The target was penicillin-binding protein 1B.

Target sequence: MYLSHLSQLLDDAFSDKASADILSFEQQPKAMINMLLLVEDQSFFKHSGVDFKEITRVVCDYIFYDKPLRGASTITMQLIKNTLLNRERSLGRKVKEALMALLLEHSFDKKFILNRYINTVYLGQKGNISINGFTNATRFYFNKEVAVLSLEEMATLVALIKGPDYYHPVRHSLRLLKRKQLVLSIYHKFEKIVK

Starting nanobody (VHH) binder, numbered sequentially along the chain: QLQLVESGGGLVQAGGSMRLSCAASGSVINYYMGWHRQAPGKQRELVAAIFFQLIDYDDSVKGRFTISRDNTKNTVYLQMNSLKVEDTAVYYCARAGYDGEKGQYYWGQGTQVTVSS

Backbone model:
Amino acid sequence: MYLSHLSQLLDDAFSDKASADILSFEQQPKAMINMLLLVEDQSFFKHSGVDFKEITRVVCDYIFYDKPLRGASTITMQLIKNTLLNRERSLGRKVKEALMALLLEHSFDKKFILNRYINTVYLGQKGNISINGFTNATRFYFNKEVAVLSLEEMATLVALIKGPDYYHPVRHSLRLLKRKQLVLSIYHKFEKIVK
Amino acid sequence: QLQLVESGGGLVQAGGSMRLSCAASGSVINYYMGWHRQAPGKQRELVAAIFFQLIDYDDSVKGRFTISRDNTKNTVYLQMNSLKVEDTAVYYCARAGYDGEKGQYYWGQGTQVTVSS
């Protein structure tokens, strides 16, 4: 009953193709996809919506190595949160988020989920209008199309995912610059390993 | 090395107008550029900033000042209209940059703006 209800909510939310996908997955720049995955969800194509290995690592680092407790949310969990649980603030929200992420990946493939995330992720605000998705954000911030983004511009957009207001390019420019440089360093380290 | 050179300051009567220029030795389009000011005995404060198509103004200058840029000349401008005595300050151009450890502003030498009553 509860799982059947959640599965129907997911089907209703993600079966409407007309409102979400400006660009197909194949039209997204490969460098942008790789940068996004390296920063937000390195194991996206390996896990089933929840990265239990990463959760274990984060908890172990906190308990045994006295490191700060950091988030282990996957792209799929973020998509669920932003689409269906946006205003919910409950003790069980993370558990519900995780359960729905597993259900979503059962029903929809990885490329669909990732492309929907790329087209819908919150990246900024213009007055009362939210700027959602990499295509809209590229036009808003850079007056460009996604196909011609530089690596610096890609890193700016990826940096904004964690909080477009906290990393606001004008009001908090030094925060954004620092995170952009972190994103670029992660990406360039990956390039060295893969060569 | 990035260089920022402000110009256009001077003495102006209240109600007057003035345009400041900031010439950069490198590109300005991909970077936060800001005008800040420092009155005697006060801390440096943001006046206006631009990042690509985003522009923001301090409330005290909104409607009176306009920031703009010319990407072909690597120059940022501050058009100041309806000037008040309270606008008297040294005006600095800033560009955000990264020094290998942290973000910071790179500053010009400043240009004095004096508004007389």

All structures and binding outcomes described here were predicted by computation, and none was measured.

## Trial 1: Y32V and F52M

In the starting binder, Y32 in CDR1 lay against target V170 and S173, and F52 in CDR2 against target F142. The predicted effect of swapping them for valine and methionine was a looser hold on the target. The variant could not be placed with confidence. Loss of aromatic packing was a plausible cause, although the two swaps were not separated. The starting sequence remained the working design.

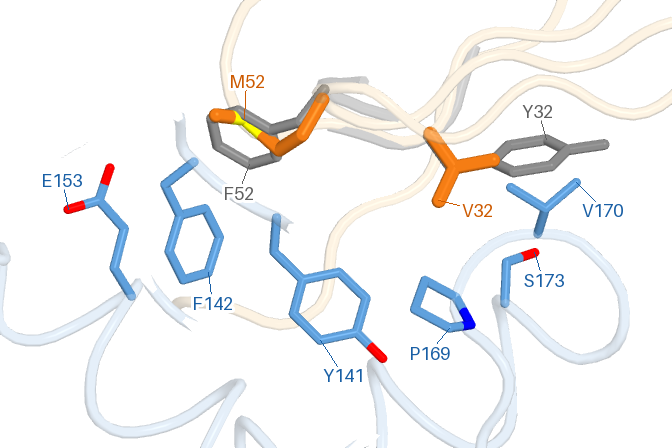
Y32V and F52M laid onto the earlier pose, with old side chains in gray, new ones in orange and target residues, including F142, V170 and S173, in blue. Here and below, any dashes link polar atoms that lie close in one sampled model; the text goes by what most predictions agree on, which may be fewer bonds.

## Trial 2: D56E and G103P

Binder D56 in CDR2 touched target V170 and formed a salt bridge with R171, while G103 in CDR3 only grazed target L174 and L177. Checked in silico, the pair looked like an upgrade, and the variant became the working design.

E56 kept the V170 contact and, in this model, traded the salt bridge for a hydrogen bond to target H168. P103 settled against target L174, L177 and K178, and binder A49 gained contact with V170. Proline probably supplied nonpolar surface to this helix and may have stiffened CDR3, but neither swap could be credited alone.

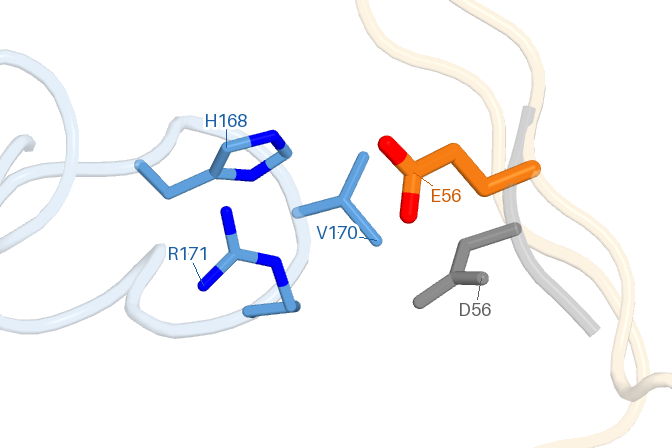
D56E with target H168, V170 and R171.

## Trial 3: Q104V

Binder Q104 in CDR3 made only marginal contact with target L174. Computationally, the binder carrying Q104V bound comparably to the working design, and the swap was not kept. Valine likewise only brushed L174, suggesting a peripheral position. A new hydrogen bond from binder Y98 to the backbone of target L177 brought no evident benefit.

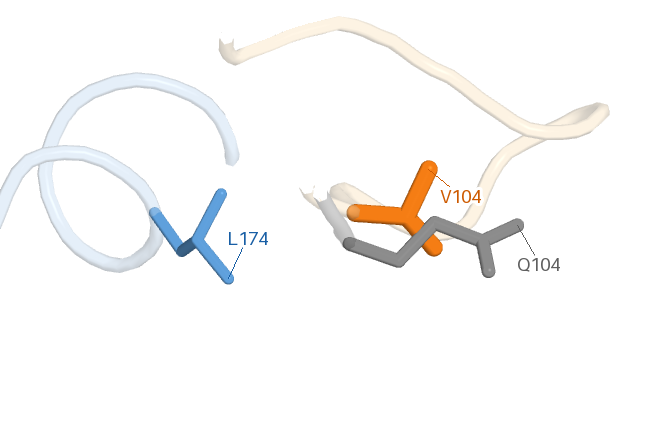
Q104V beside target L174.

## Trial 4: A49V

Binder A49 in CDR2 rested against target V170. Enlarging it to valine made the predicted hold far looser, and alanine was retained. No reliable pose emerged, so the cause could only be inferred: a space that accepted a methyl group may have been too tight for a branched side chain.

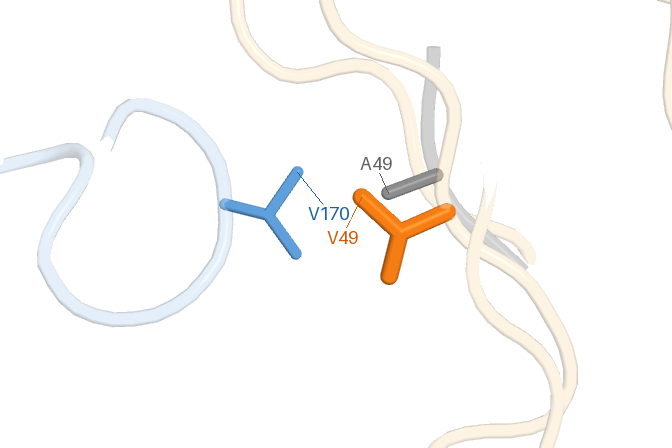
A49V beside target V170.

## Trial 5: N30K

Binder N30 in CDR1 lay just within reach of target E152 and K180. In silico, the swap to lysine appeared to make little difference, and it was not carried forward. K30 found no stable partner on the target, although binder L54 gained contact with target F140. The flexible lysine probably stayed solvated instead of pairing with E152.

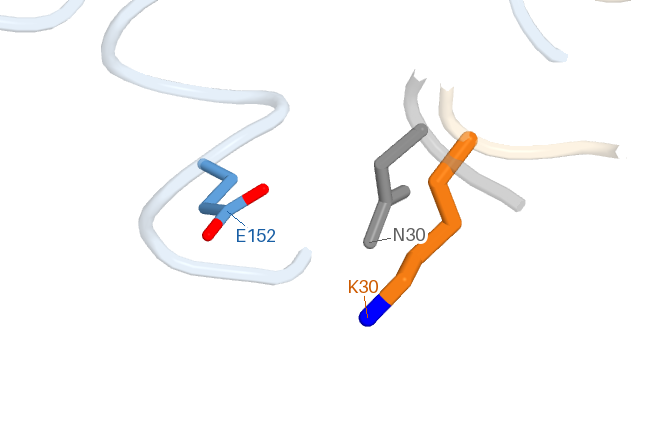
N30K with target E152.

## Trial 6: Q53T and E56W

Binder Q53 in CDR2 hydrogen-bonded to the backbone of target R139 and F140, shared a backbone-to-backbone hydrogen bond with Y141, and lay against Y141 and N143. Binder E56 bonded to target H168 and touched V170. The doubly swapped binder was computed to bind much less favorably than the working design and was set aside.

The pose shifted. T53 bonded to the backbone of F140 and Y141 but no longer reached R139 or N143. W56 touched V170 without bonding to H168, and binder A49 and L54 both lost contact with V170. The shorter threonine, the bulky tryptophan or both may have displaced CDR2.

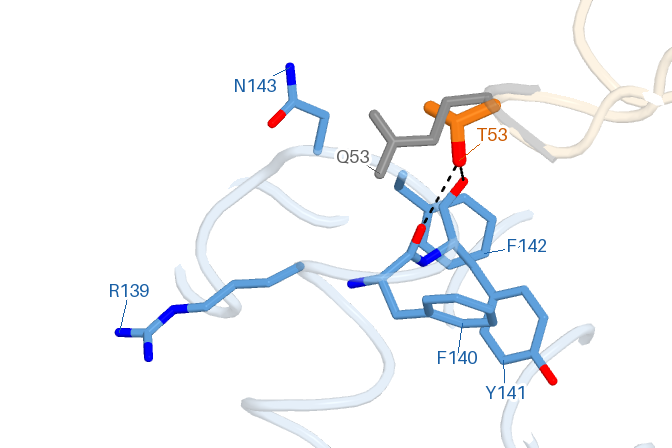
Q53T with target R139 through N143.

## Trial 7: Q53L and E56L

Leucine replaced both binder Q53, which bonded to the target backbone from R139 to Y141, and binder E56, which contacted target H168 and V170. The modelled hold became far looser, and the working design stood. No dependable pose was obtained. Leucine side chains cannot form hydrogen bonds, so the loss of polar anchoring at one or both positions was a likely reason.

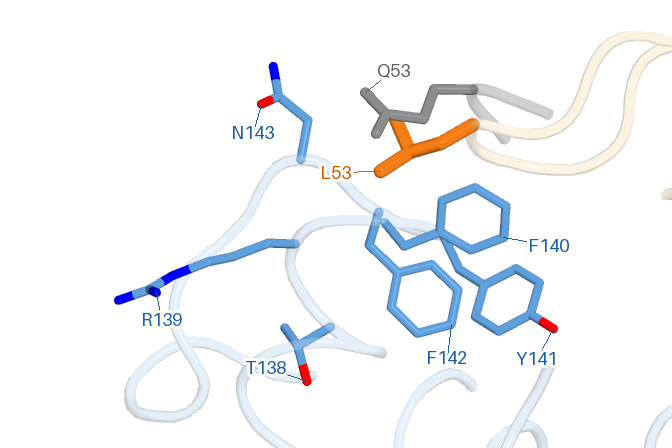
Q53L laid onto the earlier pose, with target T138 through N143.

## Trial 8: Q104W and Y105M

In the binder's CDR3, Q104 skimmed target L174, while Y105 leaned on L174 and hydrogen-bonded to target S173. Evaluated in silico, the pair looked like a downgrade and was dropped.

W104 remained marginal, and M105 kept the L174 contact but lost the bond to S173. Binder Y98 again gained a bond to the backbone of target L177. Since position 104 had tolerated valine, the missing tyrosine hydroxyl was the likelier cause, although a cost from tryptophan was not excluded.

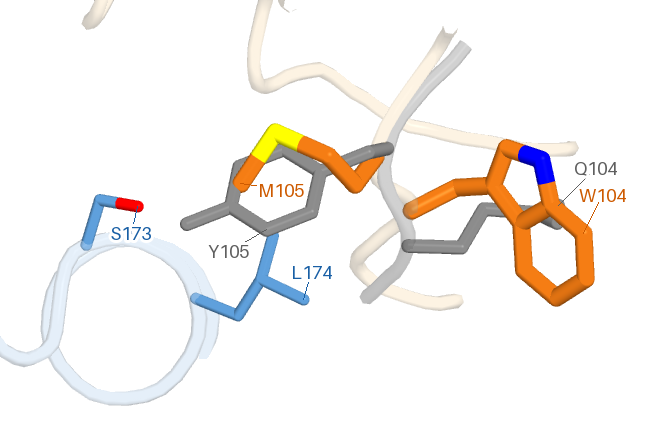
Q104W and Y105M with target S173 and L174.

## Trial 9: G97Y and P103M

Binder G97 in CDR3 scarcely reached target L177, whereas P103 sat against target L174, L177 and K178. Computationally, the binder carrying both swaps compared very unfavorably with the working design, which was kept. The variant had no trustworthy pose. Tyrosine may not have fitted in place of glycine, and replacing either glycine or proline could have reshaped the loop.

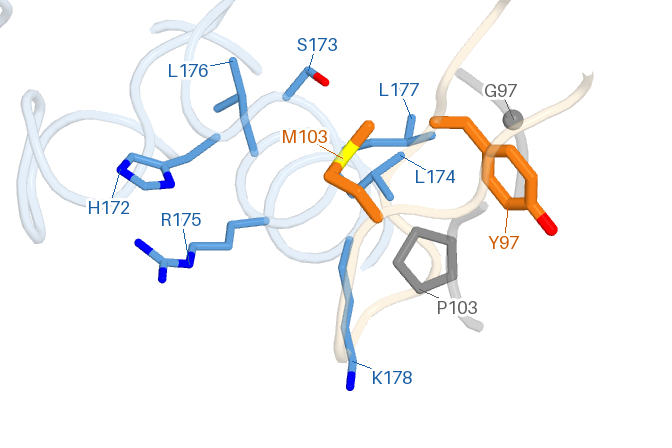
G97Y and P103M laid onto the earlier pose, with target H172 through K178.

## Trial 10: L54D and Y98E

Binder L54 in CDR2 contacted target P169 and V170, and Y98 in CDR3 lay along target L177 and Q181. Making both acidic greatly loosened the predicted hold, and neither swap was kept. The complex could not be modelled with confidence. Burying a carboxylate against largely nonpolar surface is costly, which could have applied at either site.

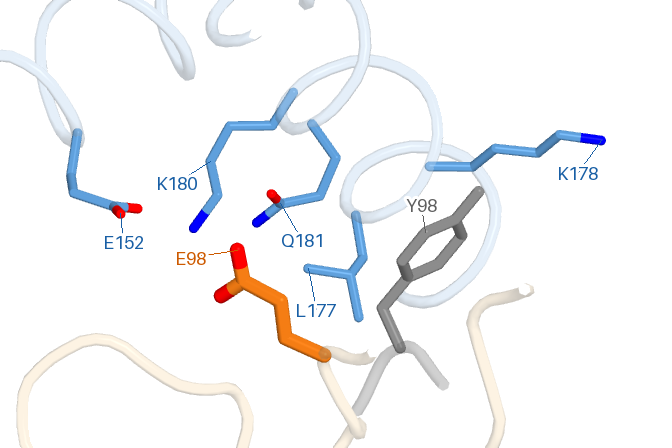
Y98E laid onto the earlier pose, with target E152, L177, K178, K180 and Q181.

## Trial 11: F52M and Y98K

In the working design, binder F52 touched target Y141, F142 and E153, and binder Y98 touched target L177 and Q181. The in silico check indicated a large downgrade, and the pair was discarded.

M52 lost E153, and K98 made only glancing contact with L177 and Q181. Binder F51 lost target T156, and binder P103 lost target L174. Binder L54 gained target F140, while binder D99 formed a salt bridge with target K180 but also approached the like-charged E152. Weaker CDR3 packing may have contributed, though neither swap was isolated.

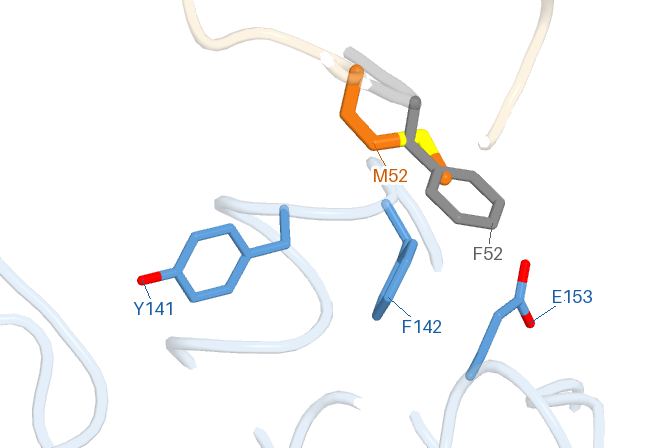
F52M with target Y141, F142 and E153.

## Trial 12: F52G

This swap removed the binder ring that lay against target Y141, F142 and E153. Computationally, the binder carrying F52G bound favorably compared with the working design and replaced it.

G52 only brushed Y141, and binder N30 now rested against target E153. The contacts did not fully explain the gain. Removing the side chain may have made room for N30, or glycine may have eased the CDR2 backbone, neither of which methionine would have done to the same degree.

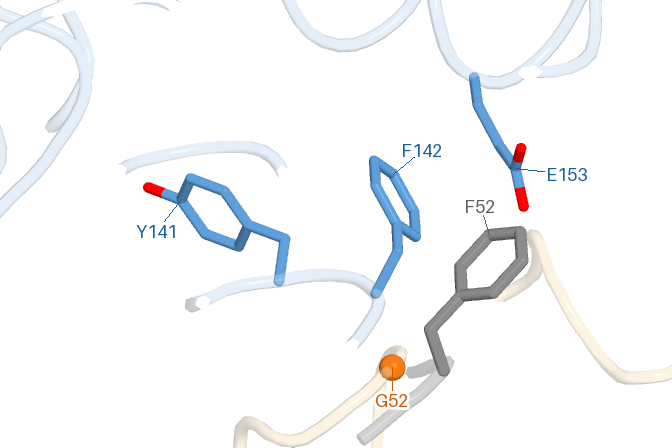
F52G with target Y141, F142 and E153.

## Trial 13: Y32V

Binder Y32, which contacted target V170 and S173, was this time swapped alone. The predicted hold was looser, and tyrosine stayed. V32 reached S173 but not V170, and binder N30 lost target E153, although binder F51 gained target Y141. Valine was probably too short to span the surface covered by the ring.

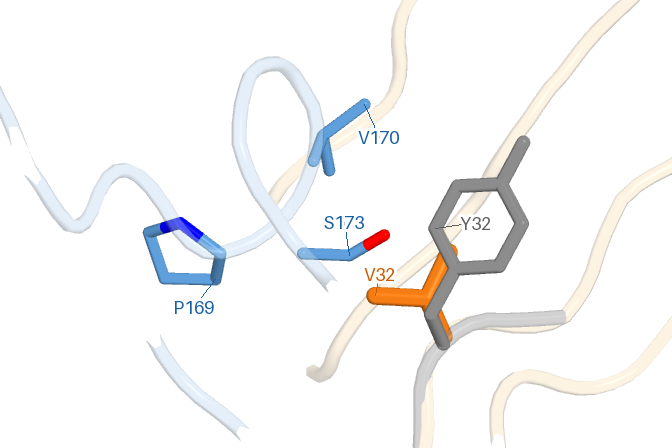
Y32V with target P169, V170 and S173.

## Trial 14: L54F

Binder L54 sat against target P169 and V170. Checked in silico, phenylalanine there looked like a downgrade and was not adopted. F54 kept V170 and reached target F140 and H168, but lost P169. Leucine's shape apparently suited this target loop better than a larger, flat ring did.

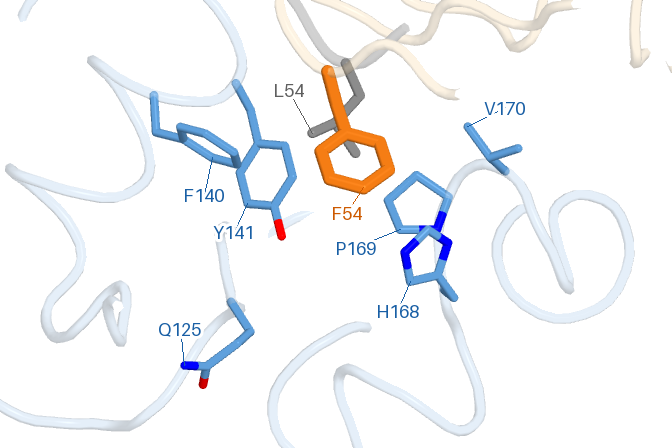
L54F with target residues including F140, H168, P169 and V170.

## Trial 15: P103Y

Binder P103 lay against target L174, L177 and K178. The binder carrying P103Y was computed to bind comparably to the working design, so proline was retained. Y103 contacted L177 and K178 but not L174, and binder Y98 lost its contacts with target L177 and Q181. The new ring may have compensated for packing that it displaced.

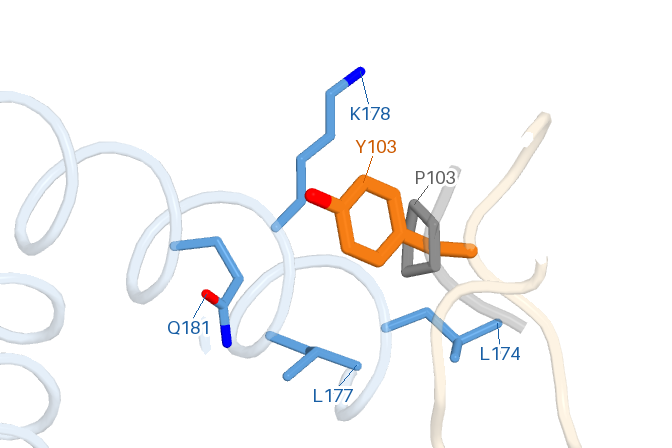
P103Y with target L174, L177, K178 and Q181.

## Final design and target preferences

The best design was that of trial 12, which carried F52G, D56E and G103P. It was predicted to bind far better than the starting design, and its interface was modelled with moderate confidence.

Final sequence: QLQLVESGGGLVQAGGSMRLSCAASGSVINYYMGWHRQAPGKQRELVAAIFGQLIEYDDSVKGRFTISRDNTKNTVYLQMNSLKVEDTAVYYCARAGYDGEKPQYYWGQGTQVTVSS

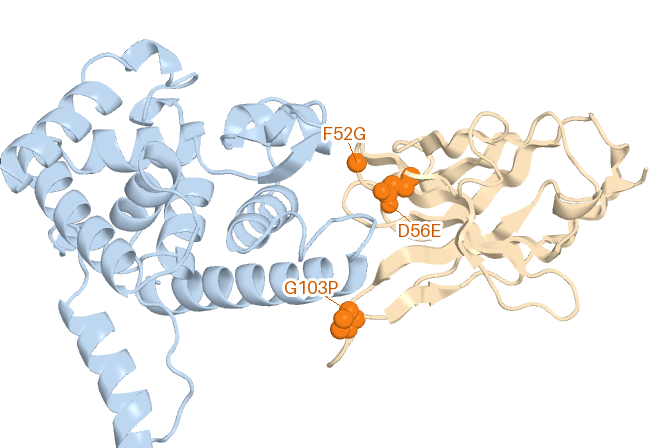
The final complex, with the target in pale blue, the binder in pale orange and the side chains that differ from the start as orange spheres.

The predictions favored mainly nonpolar and aromatic packing, supported by a few polar anchors. Around target P169 and V170, they favored a small A49, an aromatic Y32 and an aliphatic L54 on the binder. Binder F51, which was never varied, contacted target F142, T156 and P169. Two polar CDR2 residues appeared useful, although Q53 was only ever replaced together with E56. Q53 bonded to the target backbone from R139 to Y141, and E56 engaged target H168 or, in the final model, R171.

Along the target helix from S173 to Q181, the predictions favored tyrosines at binder positions 98 and 105 and a ring at 103, where proline and tyrosine performed similarly. Binder position 52 did better as glycine than as phenylalanine, while positions 30 and 104 each tolerated a single swap.

The predictions argued against enlarging binder A49 or L54 and against shortening Y32. On the weaker evidence of paired swaps, they also disfavored charge at 54 or 98, bulk at 97, and the loss of hydrogen bonds from 53, 56 or 105.